Substitutions in a nanobody modelled against an antibiotic biosynthesis monooxygenase

The target is an antibiotic biosynthesis monooxygenase from Actinomycetota, possibly one domain of it.

Target sequence: MFGTFHALWTFDVTDSESWNIAARKSLSVLQARPGFISANIFHSADSPERYLVQTDWQDVGSYRRALGSTEAKIEVWPFLADMHDEPTAFEKLFTMNLDSATEYETSVNDGV

Starting nanobody, numbered sequentially along the chain: EVQLVESGGGLVQAGGSLRLSCVASGINLEDEMMAWYRQPPGNERDWVATIYGDGTLYADSVKGRFTVSRDNAKNTLYLQMNSLEPEDTATYYCWDFFRNIWGQGTLVTVSS

Computed backbone of the complex, before any changes:
């Protein structure tokens, strides 16, 4: 069975107050879209300007449709313009909890 | 294999125009969130414009002068640059946001 889809965005932030306002506004827009599961904002413990935003989606299609919305163009695209150019698109392969572990299929096969 | 190949850069006088092209293979540009970035000599890469679905967005520094578009039949992304200024001198890159794939860049030099 296939896991959920996760988009991870990283930023180096110089004005954390304005950045946090923009980030929360962006997440509110995404929260309203079909297929949204959850989101988190993380601040790096070691690099004081580094932030990570994690958004979780039922599948890649729901994520892509959310970014295509009119509201996202207004509120989310400007926020994402300054993110780092690292890979953002991840499929969940494995989850471990206190009392369980789950393996997931991926759309990318191992090569021979 | 997914590839993005930019072309159309060159030397142009201030006030002039250029059209950059980004030809894609291995993907359907119609389905992608595409952007133009530029890197001035000795500086960091700056966002220029984004296109996804029917939506476009521009950096304030290029609004009214630059137009991003695509030709789905040719699988090609364009950046029409008008009223060029010396400050527009940079290497221009196209970028597929969903796949994190960059082209090789095309140099634009605007002389005064």
């Amino acid at each position: 069975m296939f896991g959920t889809f996760h988009a991870l965005w990283t930023f180096d932030v110089t004005d954390s107050e304005s950045w946090n306002i923009a980030a929360r506004k962006s997440l509110s827009v995404l929260q309203a879209r079909p297929g949204f599961i959850s989101a988190n904002i993380f601040h790096s413990a070691d690099s004081p300007e580094r932030y990570l935003v994690q958004t979780d989606w039922q599948d890649v299609g729901s994520y892509r449709r959310a970014l295509g919305s009119t509201e996202a163009k207004i509120e989310v695209w400007p926020f994402l313009a300054d993110m780092h150019d690292e890979p953002t698109a991840f499929e969940k392969l494995f989850t471990m909890n206190l009392d369980s572990a789950t393996e997931y299929e991926t759309s990318v096969n191992d090569g021979v | 294999e997914v590839q993005l190949v930019e072309s159309g850069g060159g030397l142009v006088q201030a006030g002039g125009s250029l059209r950059l092209s980004c030809v894609a293979s291995g993907i359907n540009l119609e389905d992608e969130m595409m952007a133009w970035y530029r890197q001035p000599p000795g500086n960091e890469r700056d966002w220029v414009a984004t296109i996804y679905g029917d939506g476009t967005l521009y950096a304030d520094s290029v609004k009214g002068r630059f137009t991003v578009s695509r030709d789905n039949a040719k699988n090609t992304l364009y950046l029409q640059m008008n009223s060029l200024e010396p400050e527009d001198t940079a290497t221009y890159y196209c970028w597929d946001f969903f796949r994190n794939i960059w082209g090789q860049g095309t140099l634009v030099t605007v002389s005064s």

All structures and outcomes here are predicted by computation, not measured in an experiment.

The first variant carries G55->D in the binder's CDR2, where glycine only grazes target K73 and W77. It comes out ahead in the prediction and becomes the current lead. The aspartate rests against both residues and forms a salt bridge with K73, the likely source of the gain. Binder W102 also acquires a hydrogen bond to target D85.

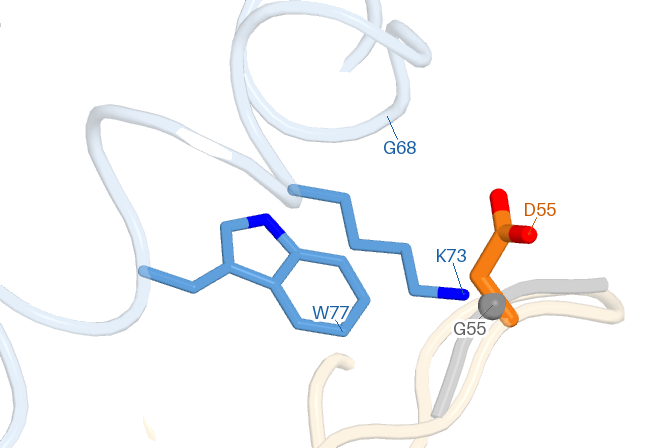
G55->D near target K73 and W77, with the old side chain gray, the new one orange and target residues blue. Throughout, dashed lines are the polar contacts of just the one model drawn; a bond that most other predictions lack is treated as absent in the text.

E32->Q/F97->L alters a CDR1 glutamate that forms a salt bridge with target R64 and a CDR3 phenylalanine lying against target L67, L80 and M83. The modelled interaction gets much weaker, and no reliable binding arrangement emerges. Either the lost charge or the smaller hydrophobic side chain could be responsible.

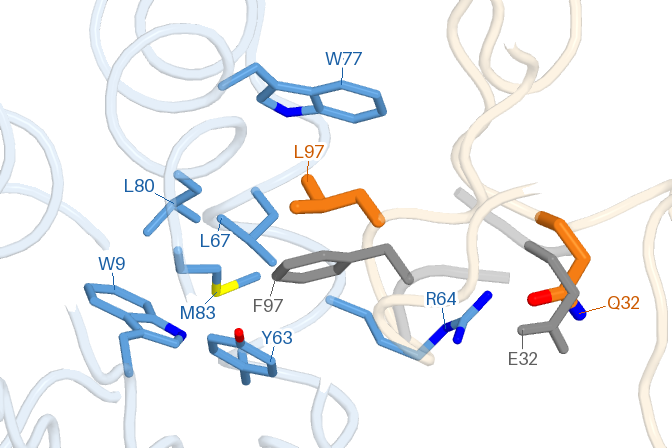
E32->Q/F97->L with target R64, L67, L80 and M83.

L57->I changes a CDR2 leucine that contacts target W77 and P78. The variant falls behind in the prediction. Isoleucine keeps both contacts and reaches target K73, but the backbone hydrogen bond from binder T56 to K73 disappears. Branching closer to the main chain may disturb the loop.

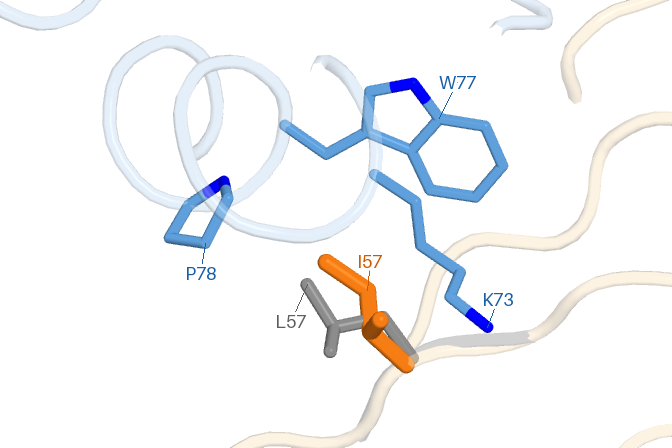
L57->I beside target K73, W77 and P78.

F98->E replaces a CDR3 ring nestled against target Y63, R64 and L67. This variant comes out far behind, with no dependable predicted pose. Although glutamate could in principle pair with R64, it probably cannot replace the ring's nonpolar packing.

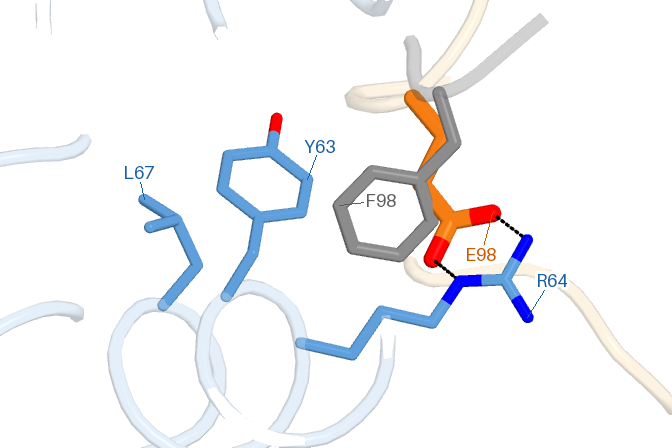
F98->E beside target Y63, R64 and L67.

In G53->L/N100->Y, the CDR2 glycine has no persistent target contact, while the CDR3 asparagine touches target E86 and P87 and hydrogen-bonds to the E86 backbone. The modelled interaction gets stronger, and both substitutions enter the current lead. L53 merely brushes target G68, whereas Y100 lies along target D85, E86 and P87 and hydrogen-bonds to both the backbone and side chain of D85. The contacts point to tyrosine, though the pairing leaves the credit uncertain.

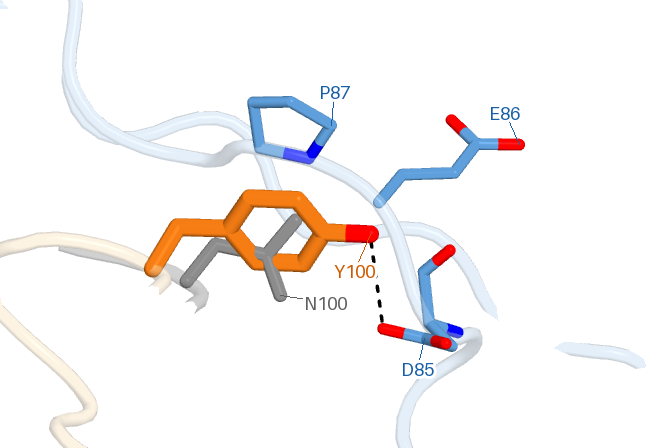
N100->Y along target D85, E86 and P87.

T50->V/Y100->R changes a CDR2 threonine touching target W77, together with the tyrosine on the target's D85 loop. It lands far behind the current lead in the prediction. V50 still touches W77, while R100 forms a salt bridge with D85, bonds to the target H84 backbone and contacts T88. However, binder R45 loses its own salt bridge to D85, and binder D55 loses its K73 bridge and W77 packing. The new arginine may compete with R45, but the valine's share is unresolved.

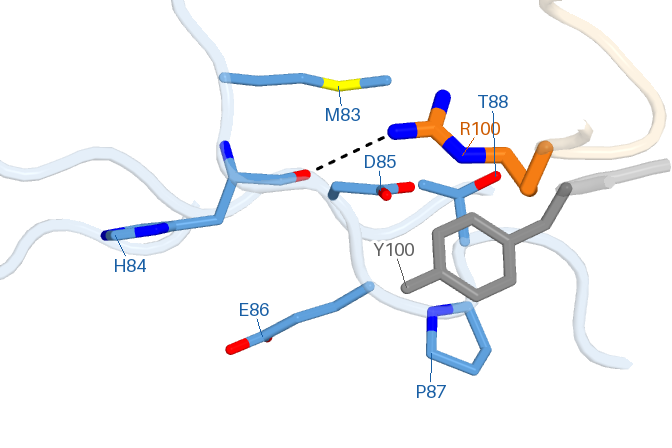
Y100->R with the target segment from M83 to T88.

D55->L replaces the binder aspartate that contacts target W77 and pairs with K73. The modelled interaction weakens. Leucine still touches both residues, and binder L53 and L57 add packing against target G68 and K73, respectively. These nonpolar contacts apparently do not make up for the missing salt bridge.

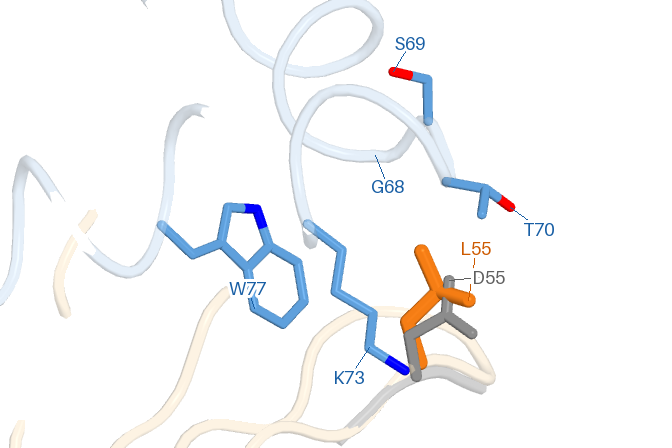
D55->L near target G68, K73 and W77.

E32->Y exchanges the binder's salt-bridge partner for target R64 for an aromatic residue. The prediction puts it far behind and yields no trustworthy pose. Loss of the charge pair, added bulk or both may explain this.

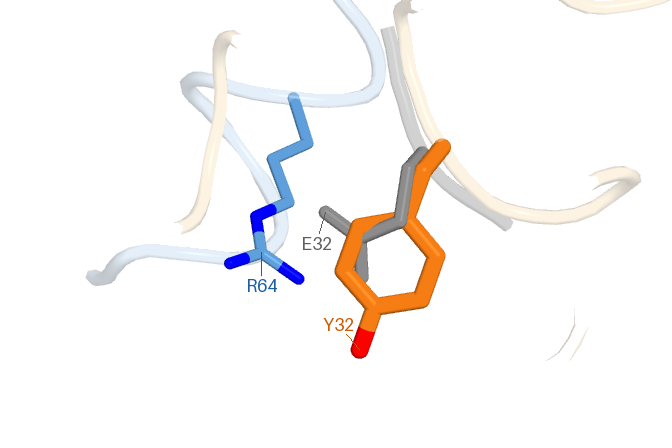
E32->Y beside target R64.

D55->Y places a ring where the binder's aspartate meets target K73 and W77. The modelled interaction becomes much weaker, and the binder's placement is uncertain. Like leucine, tyrosine cannot form the salt bridge, and its greater size may also crowd the site.

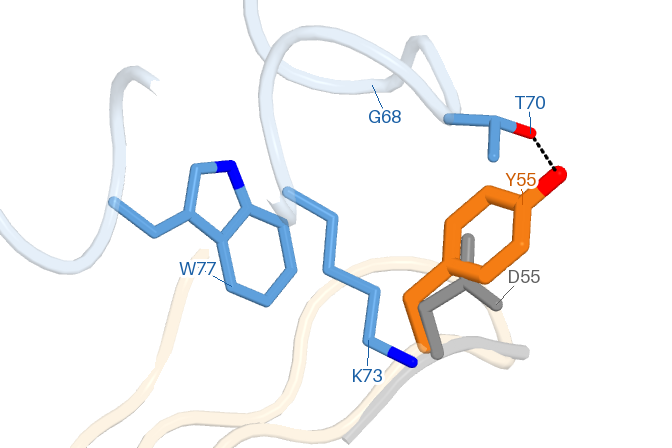
D55->Y near target G68, T70, K73 and W77.

E32->N/L57->F changes the binder glutamate paired with target R64 and the leucine resting on target W77 and P78. It trails far behind in the prediction, without a credible pose. A lost charge and an oversized ring are both plausible causes that cannot be separated here.

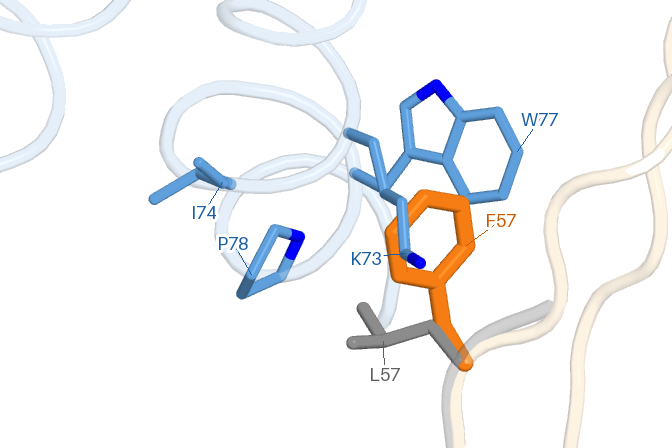
L57->F near target W77 and P78, with the variant overlaid on the earlier design's pose.

M33->Q/F98->I alters a CDR1 methionine touching target W77 and the phenylalanine against target Y63, R64 and L67. The modelled interaction gets far weaker, leaving no reliable structure to inspect. Glutamine adds polarity and isoleucine removes a flat ring, so either could undermine hydrophobic packing.

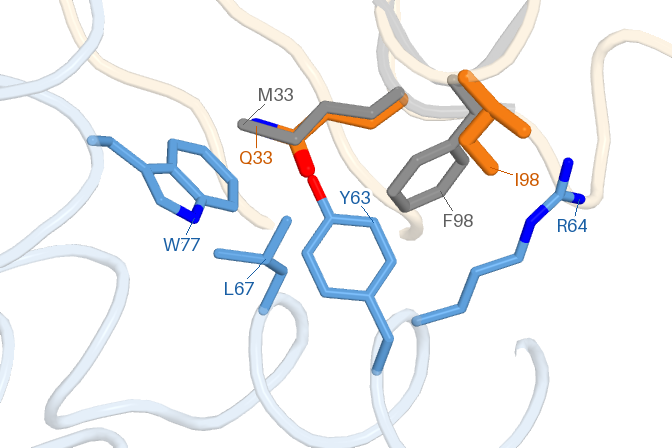
M33->Q/F98->I with target Y63, R64, L67 and W77, the variant superimposed on the earlier design's pose.

Y100->L replaces the binder tyrosine that hydrogen-bonds to target D85 and lies along E86 and P87. The variant comes out behind in the prediction. Leucine contacts target E86, P87 and T88 but makes no hydrogen bonds, and the salt bridge from binder R45 to D85 is lost. Packing alone seems insufficient on this acidic loop.

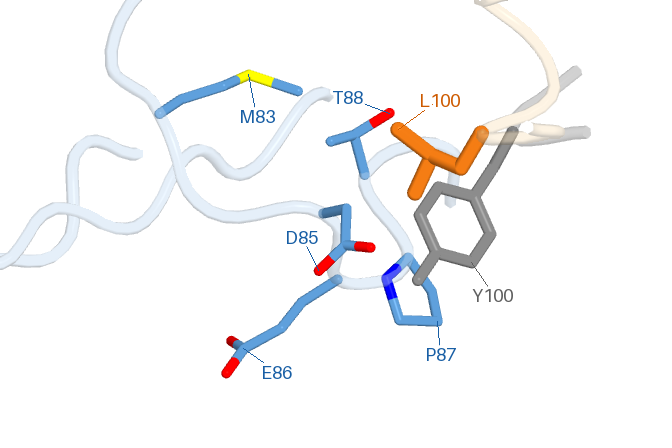
Y100->L beside target D85, E86, P87 and T88.

Y52->L/Y100->D changes two binder tyrosines. Y52, in CDR2, bonds to the target R64 backbone and contacts L67, G68 and W77, while Y100 holds the D85 loop. The modelled interaction is much weaker, with no settled pose. Leucine lacks the hydroxyl, and aspartate may be repelled by target D85 and E86; either could contribute.

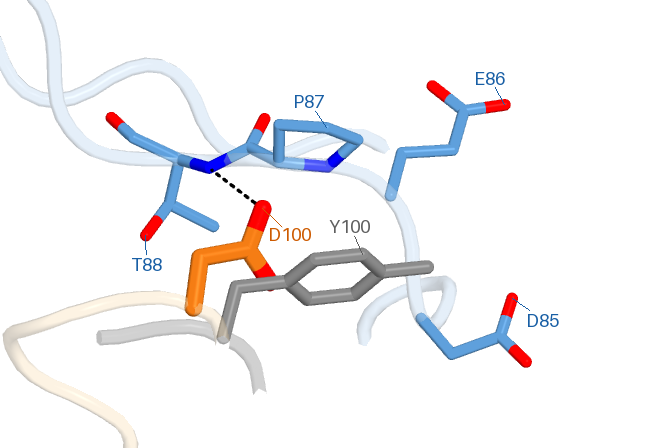
Y100->D near target D85, E86, P87 and T88.

F98->Y adds a hydroxyl to the binder ring that sits against target Y63, R64 and L67. The variant ends up far behind, and its predicted placement is unreliable. Since the ring is retained, the site may lack room or a bonding partner for the hydroxyl.

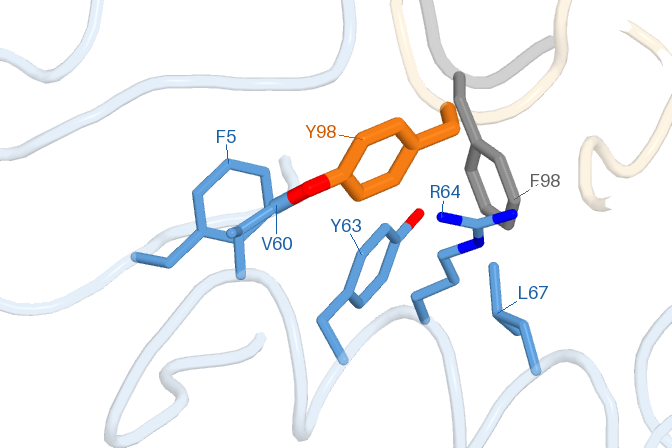
F98->Y among target F5, V60, Y63, R64 and L67.

F98->D puts a short acid in place of the same binder ring, against target Y63, R64 and L67. The modelled interaction weakens sharply, again without a dependable pose. Together with glutamate and tyrosine, this suggests a site needing a closely fitting nonpolar group.

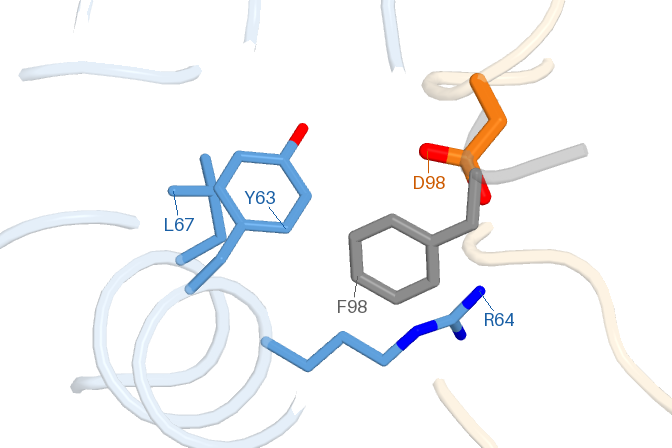
F98->D beside target Y63, R64 and L67.

T50->W/R99->N changes the binder threonine touching target W77 and a CDR3 arginine lying near the similarly charged target R64. The variant comes out ahead in the prediction and becomes the current lead. W50 hydrogen-bonds to the W77 backbone and spreads across target W77, L80 and A81, while N99 only skims R64. Broader packing and relief from charge repulsion may both help, but neither is tested alone.

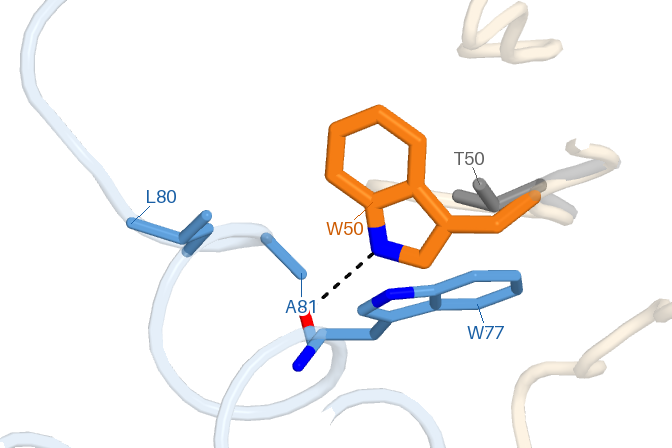
T50->W against target W77, L80 and A81.

E32->W/F97->V alters the binder glutamate, which now only grazes target R64, and the phenylalanine contacting target L80 and M83. The modelled interaction gets much weaker. The pose shifts, with W32 finding no lasting contact and V97 touching target W77 instead. Binder Y37 and W50 lose their hydrogen bonds to the target A81 and W77 backbones, and binder W47 leaves A81. New packing by binder M33, A35 and Y37 does not compensate. Valine may underfill the hydrophobic patch, although the tryptophan could also drive the shift.

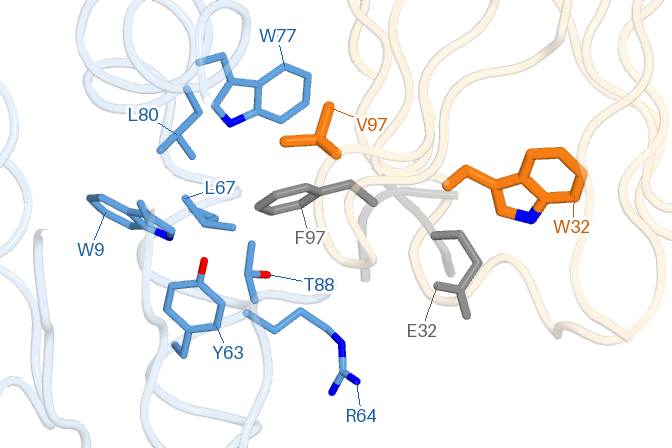
E32->W/F97->V with target R64, L67, W77 and L80.

The best design overall carries T50->W/G53->L/G55->D/R99->N/N100->Y. It comes out far ahead of the start in the prediction, with a confidently modelled interface.

Final sequence: EVQLVESGGGLVQAGGSLRLSCVASGINLEDEMMAWYRQPPGNERDWVAWIYLDDTLYADSVKGRFTVSRDNAKNTLYLQMNSLEPEDTATYYCWDFFNYIWGQGTLVTVSS

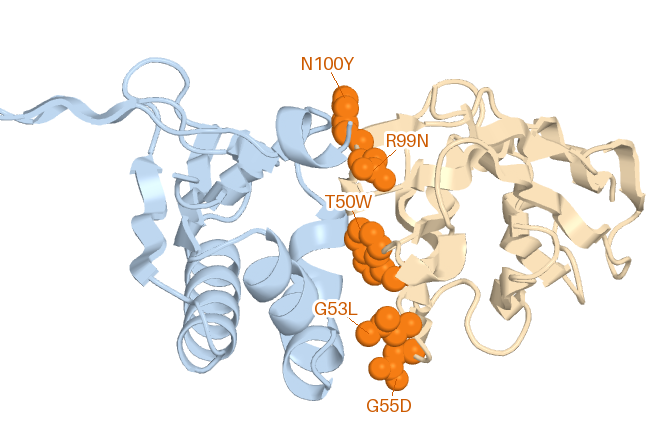
The final complex, with the target pale blue, the binder pale orange and side chains differing from the start as orange spheres.

The predictions favor a binder that covers the target's hydrophobic surface around Y63, L67, W77, L80 and M83 with well-fitted, largely aromatic side chains. Binder F98 has the most direct support, supplemented by M33, W50, Y52, L57, W95 and F97. Binder Y37, W50 and Y52 also hydrogen-bond to the target backbone. Around this core, the favored residues are an acid at binder position 55 facing target K73, and R45, Y100 and W102 engaging target D85. A neutral residue at binder position 99 and glutamate at 32 appear to suit target R64, although the former is never tested alone and the latter's salt bridge is absent from the final model.

The predictions disfavor acids or even an added hydroxyl at binder position 98, leucine or tyrosine at 55, isoleucine at 57, leucine at 100 and tyrosine at 32. Smaller side chains at 97 and charged ones at 100 also look unfavorable, but that evidence comes only from paired substitutions.